The surface of ClpS that this nanobody covers is mostly helical, a mixture of hydrophobic and polar side chains with a little loop alongside. ClpS is the adapter protein of the bacterial ATP-dependent Clp protease.

The target sequence is: MTQTRQTRVPFTAGISAGPQTTYRPLETEEASEQAVSDEPPMYRVLLLNDDFTPMDFVVQILMQLFGMTFDQANAVMLEVHHYGRGVCGEFTREIAETRVSQVNQIAREHEYPLMCVMERAD

The starting nanobody is: EVQLVESGGGLVQPGGSLRLSCAASGFTFIGFTMSWVRQAPGKGLEWIGSIFGFGTTKYNPSLQSLVTISRDNSKNTLYLQMNSLRAEDTATYYCAREDILILEMDYWGQGTTVTVSS

Predicted starting complex, target first:
């Protein structure tokens, strides 16, 4: 009988977000040089419905990892249940990747098939 | 100010039954998995079982036939029903809250002592 606890070590955090620049520092002579601020794209983190993950596990994930109140987390859990998916939040790419990885790792440690994914928010 | 306070321990004869309670405060009780853990004198901690916010339970297989965990979310109270008690069930019984992010218990009560003795 195998007790699966192995998961390879996930990742070292230490993710450094890119610079948070809200403008191009270049000077401009002409209005055509008006800097268009290149903000990093935002990503929506989502939970997907399945028939085996308990609803209260989903609520606990949303409260503890995403900082939701119970009422907020319960509402998102019901969206997942009723519409097949629910939004956990929006983040820059590296933060979103970290959140997705954390949820999926926690789910697998509890042996649930819950899937967390991300998509570009625009 | 998370607080967990166990009660209901005491002396019970072999074969008897006992229900322990754990009063919780300082957090949104229904949002957290709660657990019972015991420690017999001179022994290590033994996980008894856990219950999720809406009532799903998991038990230590060696104890599953002897115990029932329940919760009353309207009273912020966790319960442990124990039946057919034996001398080896003599222990301090703790309730604890699970931190799902680290997969460990982050807050513990002070415990309530159960002594099974003739």
């Amino acid at each position: 009988m195998t007790q699966t606890r192995q998961t390879r070590v996930p990742f070292t955090a230490g993710i450094s977000a890119g610079p948070q620049t809200t403008y191009r520092p270049l000077e401009t002579e002409e209005a055509s040089e008006q800097a268009v601020s290149d903000e990093p794209p935002m990503y929506r983190v989502l939970l997907l419905n399945d028939d085996f993950t308990p609803m209260d596990f989903v609520v606990q994930i949303l409260m503890q990892l995403f900082g939701m109140t119970f009422d907020q987390a319960n509402a998102v859990m019901l969206e997942v249940h009723h519409y097949g998916r629910g939004v956990c939040g929006e983040f820059t790419r590296e933060i979103a990747e970290t959140r997705v990885s954390q949820v999926n790792q926690i789910a697998r440690e509890h042996e649930y098939p819950l899937m967390c994914v991300m998509e570009r928010a625009d | 100010e998370v607080q967990l306070v166990e009660s209901g321990g005491g002396l019970v004869q072999p074969g008897g039954s006992l229900r322990l309670s754990c009063a919780a405060s300082g957090f949104t009780f229904i949002g957290f998995t709660m657990s019972w853990v015991r420690q017999a004198p001179g022994k290590g901690l033994e996980w008894i079982g856990s219950i999720f916010g809406f009532g799903t339970t998991k038990y230590n297989p060696s104890l599953q036939s002897l115990v029932t965990i329940s919760r009353d979310n309207s009273k912020n109270t966790l319960y442990l029903q124990m039946n057919s008690l034996r001398a080896e069930d003599t222990a301090t019984y703790y309730c604890a809250r699970e931190d799902i992010l680290i997969l460990e218990m982050d807050y513990w009560g002070q415990g309530t002592t159960v002594t099974v003795s003739s």

Residues are numbered sequentially along each chain, not by an antibody scheme. Every structure and change in binding described here is predicted rather than measured.

In the starting design, CDR1 meets target Q60, M63, Q64 and F70. CDR2 lies around target D56, while CDR3 spans target Q64 and H110.

## Candidate 1: F54L

The F54L mutant should bind the target more avidly than the starting design. In CDR2, leucine keeps the contacts with target D56 and F70 but gives up M55 and V59. The nanobody shifts, and its G31 and T56 gain hydrogen bonds to target Q64 and D56, respectively, which may outweigh the losses here and elsewhere. F54L is carried forward.

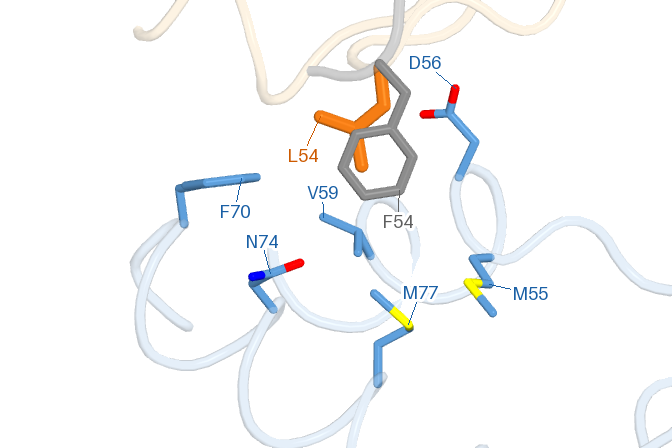
F54L near target D56 and F70, with the old side chain gray, the new one orange and target residues blue. In every panel, a dashed line is a polar contact in that particular model; the text counts only contacts that most of the models share.

## Candidate 2: F32Y, F52E and G53Y

The variant combining F32Y, F52E and G53Y may well bind far less tightly than the best design so far. The original residues touch target Q64, D56 and F57, but the variant cannot be placed reliably. A glutamate near acidic D56 could be repelled, although no single mutation can be blamed.

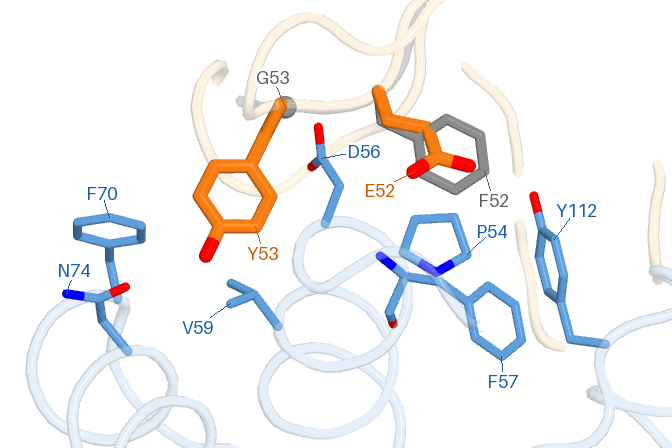
F52E and G53Y laid onto the earlier pose, near target D56, F57 and F70.

## Candidate 3: G31N

From what the model says, G31N likely diminishes binding sharply. Asparagine retains glycine's backbone hydrogen bond to target Q64 and adds contact with M63. However, the nanobody moves, and its K58 and I100 lose hydrogen bonds to target Y112 and Q64, respectively. Glycine may permit a CDR1 shape that asparagine disturbs.

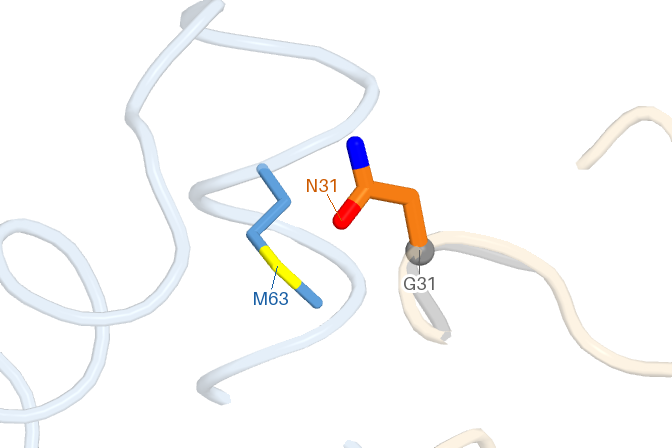
G31N beside target M63, with the old binder laid onto the new pose.

## Candidate 4: L101I

The L101I variant is predicted to bind about as well as the best design so far. Both isomers rest against target L65, and isoleucine also reaches I106 as the pose adjusts. This CDR3 position appears to accept either aliphatic shape, and leucine stays.

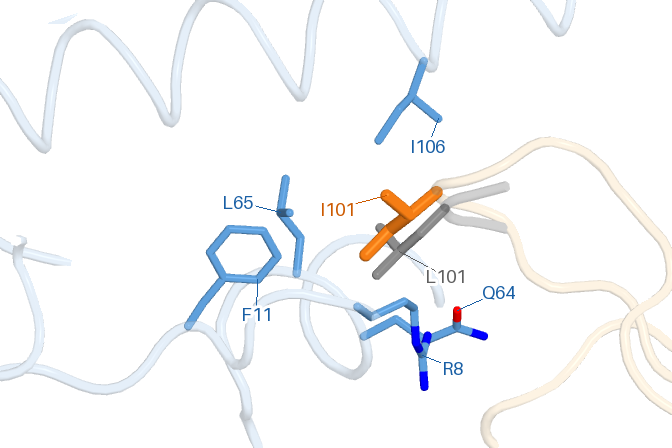
L101I near target Q64, L65 and I106.

## Candidate 5: F32W and G53D

Together, F32W and G53D are expected to disfavor binding strongly. Binder F32 lies against target Q64, and the G53 backbone bonds to target D56; after mutation, no dependable arrangement emerges. Tryptophan's bulk or repulsion between aspartates could be responsible, but their effects are not separated.

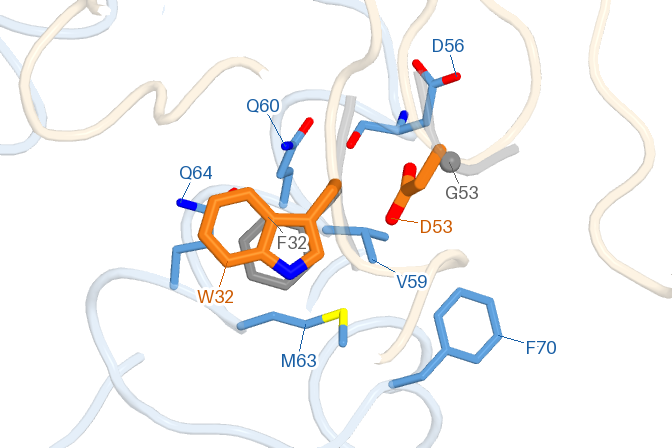
F32W and G53D near target D56, Q60 and Q64.

## Candidate 6: D99N

According to the prediction, the D99N variant binds much like the best design so far. Either residue only grazes target Q64, which suggests that the charge matters little here. The mutation is not retained.

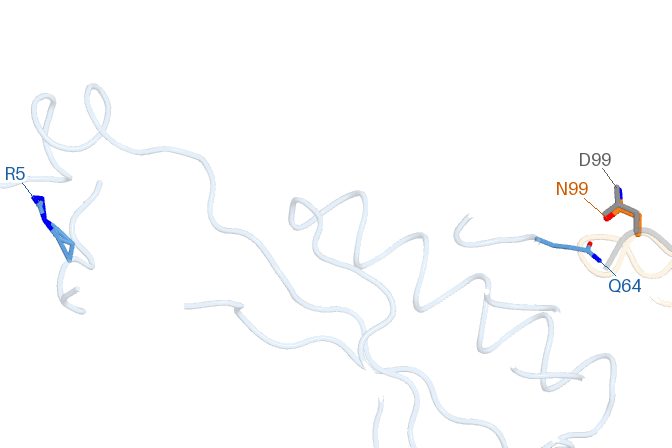
D99N near target R5 and Q64.

## Candidate 7: F52L, D99N and L101I

The mutant carrying F52L, D99N and L101I should bind more avidly than the best design so far. Binder L52 preserves the packing against target D56 and F57, binder N99 remains peripheral, and I101 touches target Q64 as well as L65. The pose shifts, giving binder T33 and G53 backbone hydrogen bonds to target Q60, while G53 releases target D56.

D99N and L101I are each neutral alone, so the smaller residue at 52 may be what lets the loops settle. F52L is not tested separately, however, and the gain belongs to the combination. All three are carried forward.

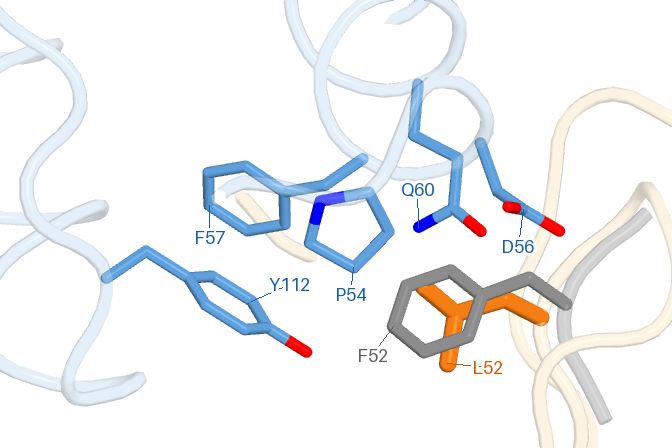
F52L near target D56, F57 and Q60.

## Candidate 8: L54V

Taken alone, L54V may well leave the nanobody much less tightly bound than the best design so far. Valine still holds target D56 but no longer reaches F70, and binder K58 loses its hydrogen bond to target Y112. The side chain is probably too short for this hydrophobic patch.

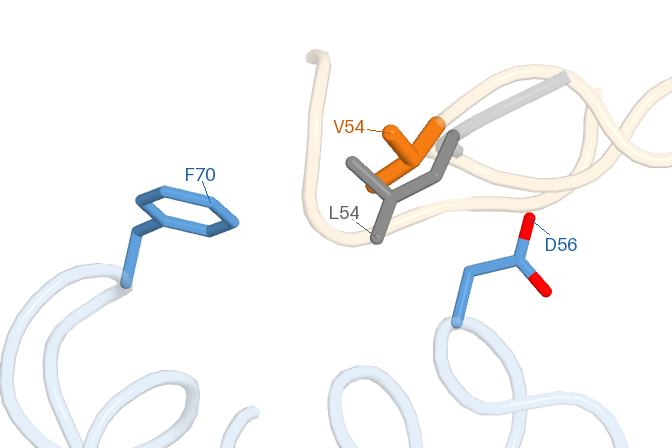
L54V near target D56 and F70.

## Candidate 9: Y107Q

In the model, Y107Q likely has little effect on binding. Neither side chain makes lasting contact with the target, consistent with a CDR3 position outside the interface. Tyrosine stays.

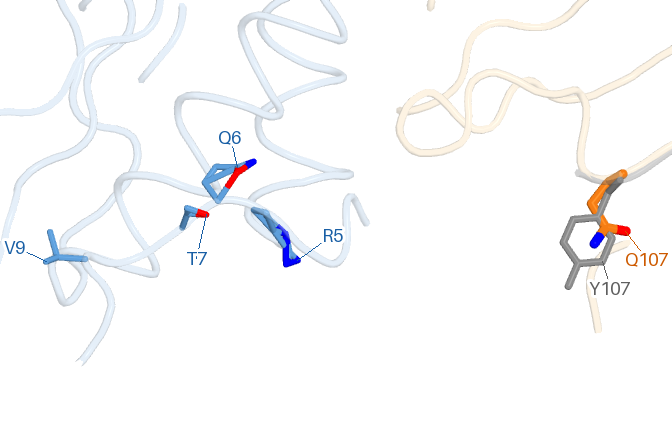
Y107Q with target R5, Q6, T7 and V9.

## Candidate 10: I100L

The I100L variant is predicted to bind better than the best design so far. Leucine keeps isoleucine's contacts with target F57, I61 and Q64, including the backbone hydrogen bond to Q64, and adds Q60 and I106. Binder E98 also settles against target H110. Moving the branch one carbon farther from the backbone seems to fill this space between helices more fully. I100L is carried forward.

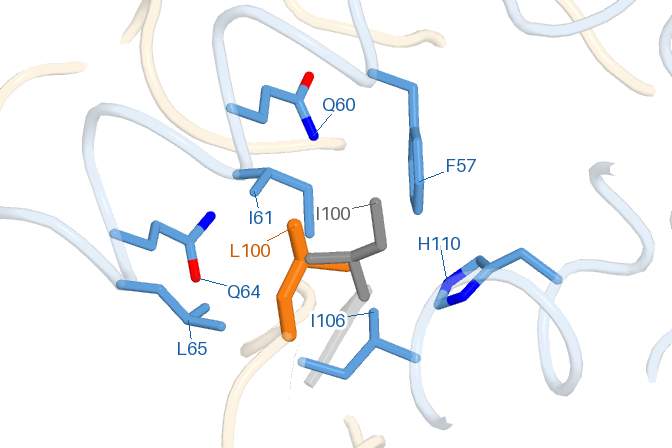
I100L among target F57, Q60, I61, Q64 and I106.

## Candidate 11: T28I and L54F

T28I and L54F, both within the binding region, are together computed to favor binding. Binder I28 touches target M63, as threonine does. The restored ring at 54 adds target M55 and V59 to D56 and F70, although binder L100 loses target F57. Broader hydrophobic coverage is a plausible cause, but this comparison cannot divide the credit. Both mutations are carried forward.

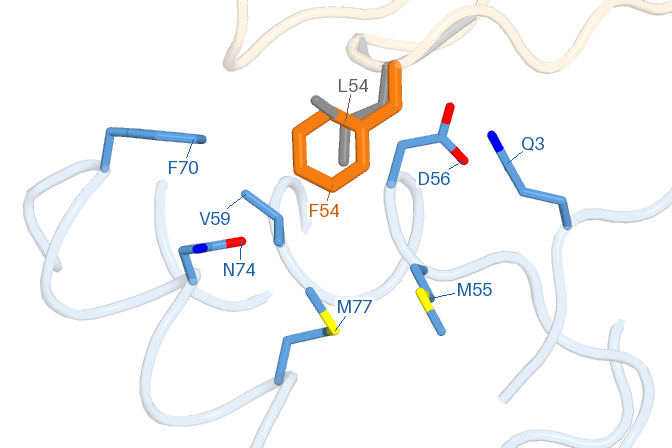
L54F near target M55, V59 and F70, with the old binder laid onto the new pose.

## Candidate 12: F54W

According to the prediction, the F54W variant binds worse than the best design so far. Tryptophan keeps all of phenylalanine's partners and extends to target N74 and M77. The contacts do not explain the decline, though the larger ring may fit awkwardly.

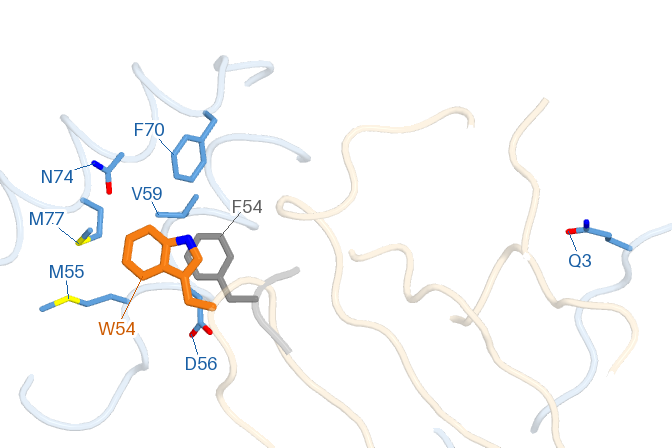
F54W near target V59, F70, N74 and M77.

## Candidate 13: L52Q and E104L

The mutant carrying L52Q and E104L should bind far less avidly than the best design so far. Glutamine keeps leucine's packing and adds hydrogen bonds to target Y112 and the F57 backbone, but the pose changes and binder K58 loses its own bond to Y112. Binder residue 104 has no stable contact in either form. Burying a polar amide may cost more than its bonds repay, though an indirect effect of E104L remains possible.

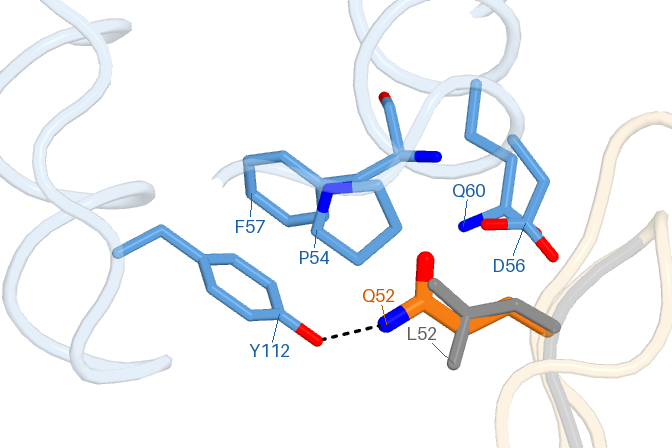
L52Q near target D56, F57 and Y112.

## Candidate 14: E98R

Taken alone, the E98R variant may well bind much less tightly than the best design so far. Arginine still forms a hydrogen bond to target H110, but the modelled pose moves and glutamate's packing against that histidine disappears. A long, positive side chain probably suits this partner less than a carboxylate does.

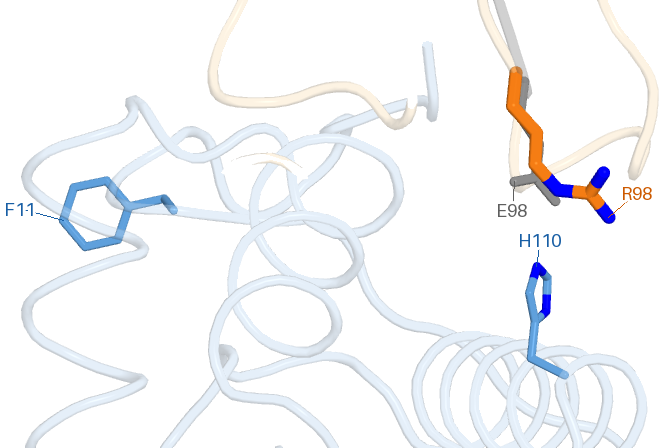
E98R near target F11 and H110.

## Candidate 15: I101R

From what the model says, I101R likely diminishes binding greatly. Isoleucine rests on target L65, whereas the arginine variant has no trustworthy placement. Since leucine and isoleucine both serve here, a charge beside this nonpolar surface is a plausible cause.

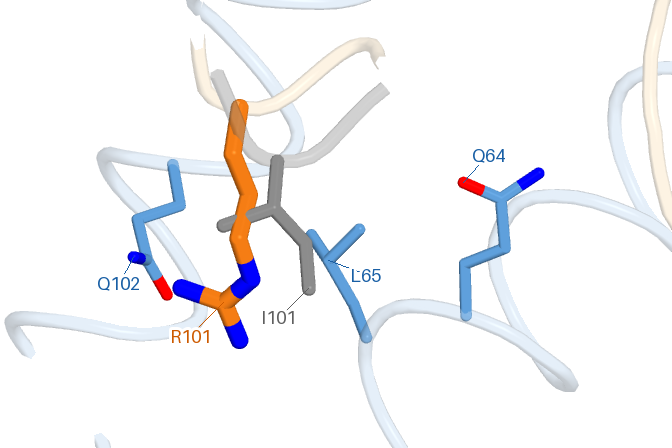
I101R laid onto the earlier pose, near target Q64, L65 and Q102.

## Candidate 16: F54L in a different background

The F54L variant is now predicted to bind worse than the best design so far. Leucine again gives up target M55 and V59. This time the accompanying shift moves the hydrogen bond of binder G53 from target Q60 to D56, and binder I28 and K58 lose packing against target M63 and Y112, respectively. The same mutation helps in candidate 1, so the preference at 54 appears to depend on the surrounding loops. Phenylalanine stays.

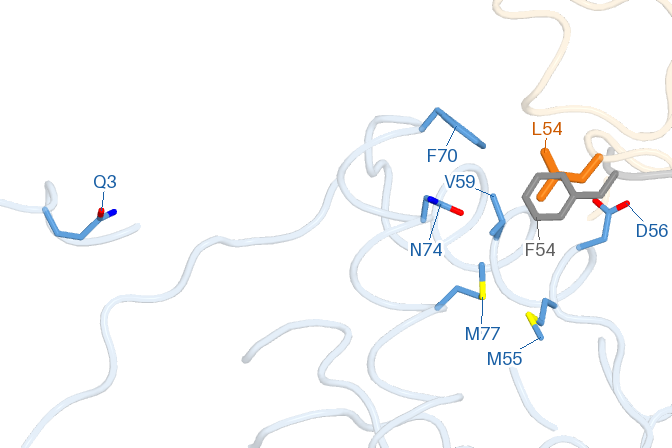
F54L near target M55, D56, V59 and F70.

## What ClpS asks of a binder

Candidate 11 is the best design overall. It differs from the start by T28I, F52L, D99N, I100L and L101I, and is predicted to bind far better, with a confidently modelled interface.

Its sequence is: EVQLVESGGGLVQPGGSLRLSCAASGFIFIGFTMSWVRQAPGKGLEWIGSILGFGTTKYNPSLQSLVTISRDNSKNTLYLQMNSLRAEDTATYYCARENLIILEMDYWGQGTTVTVSS

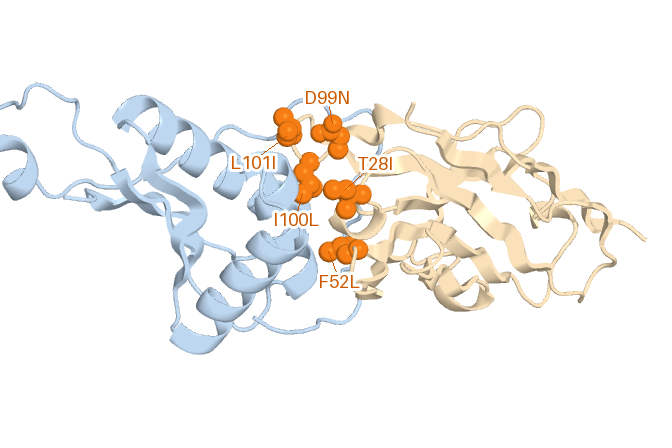
The final complex, with ClpS pale blue, the nanobody pale orange and side chains that differ from the start as orange spheres.

The predictions favor hydrophobic side chains of well-matched size in CDR2 and CDR3. In the final context, binder position 54 prefers phenylalanine against target M55, V59 and F70, while position 100 prefers leucine against target I61 and I106. Leucine at binder 52 suits target F57, and either leucine or isoleucine at binder 101 covers target L65.

Hydrogen bonds surround this packing. The backbone of binder residues 54 to 56 holds target D56, binder T33 and G53 engage target Q60, and binder G31 and L100 engage target Q64. Binder E98 pairs with target H110, and binder K58 with target Y112, a bond missing from several of the poorest candidates. Binder positions 99 and 107 tolerate the amides tried.

The predictions argue against asparagine in place of binder G31, valine or tryptophan at 54, and arginine at 98 or 101. They also disfavor the combinations that place a polar residue at 52 or replace G53. Extra contacts alone are a poor guide: the favored side chains fit their own patch while preserving the hydrogen bonds around it.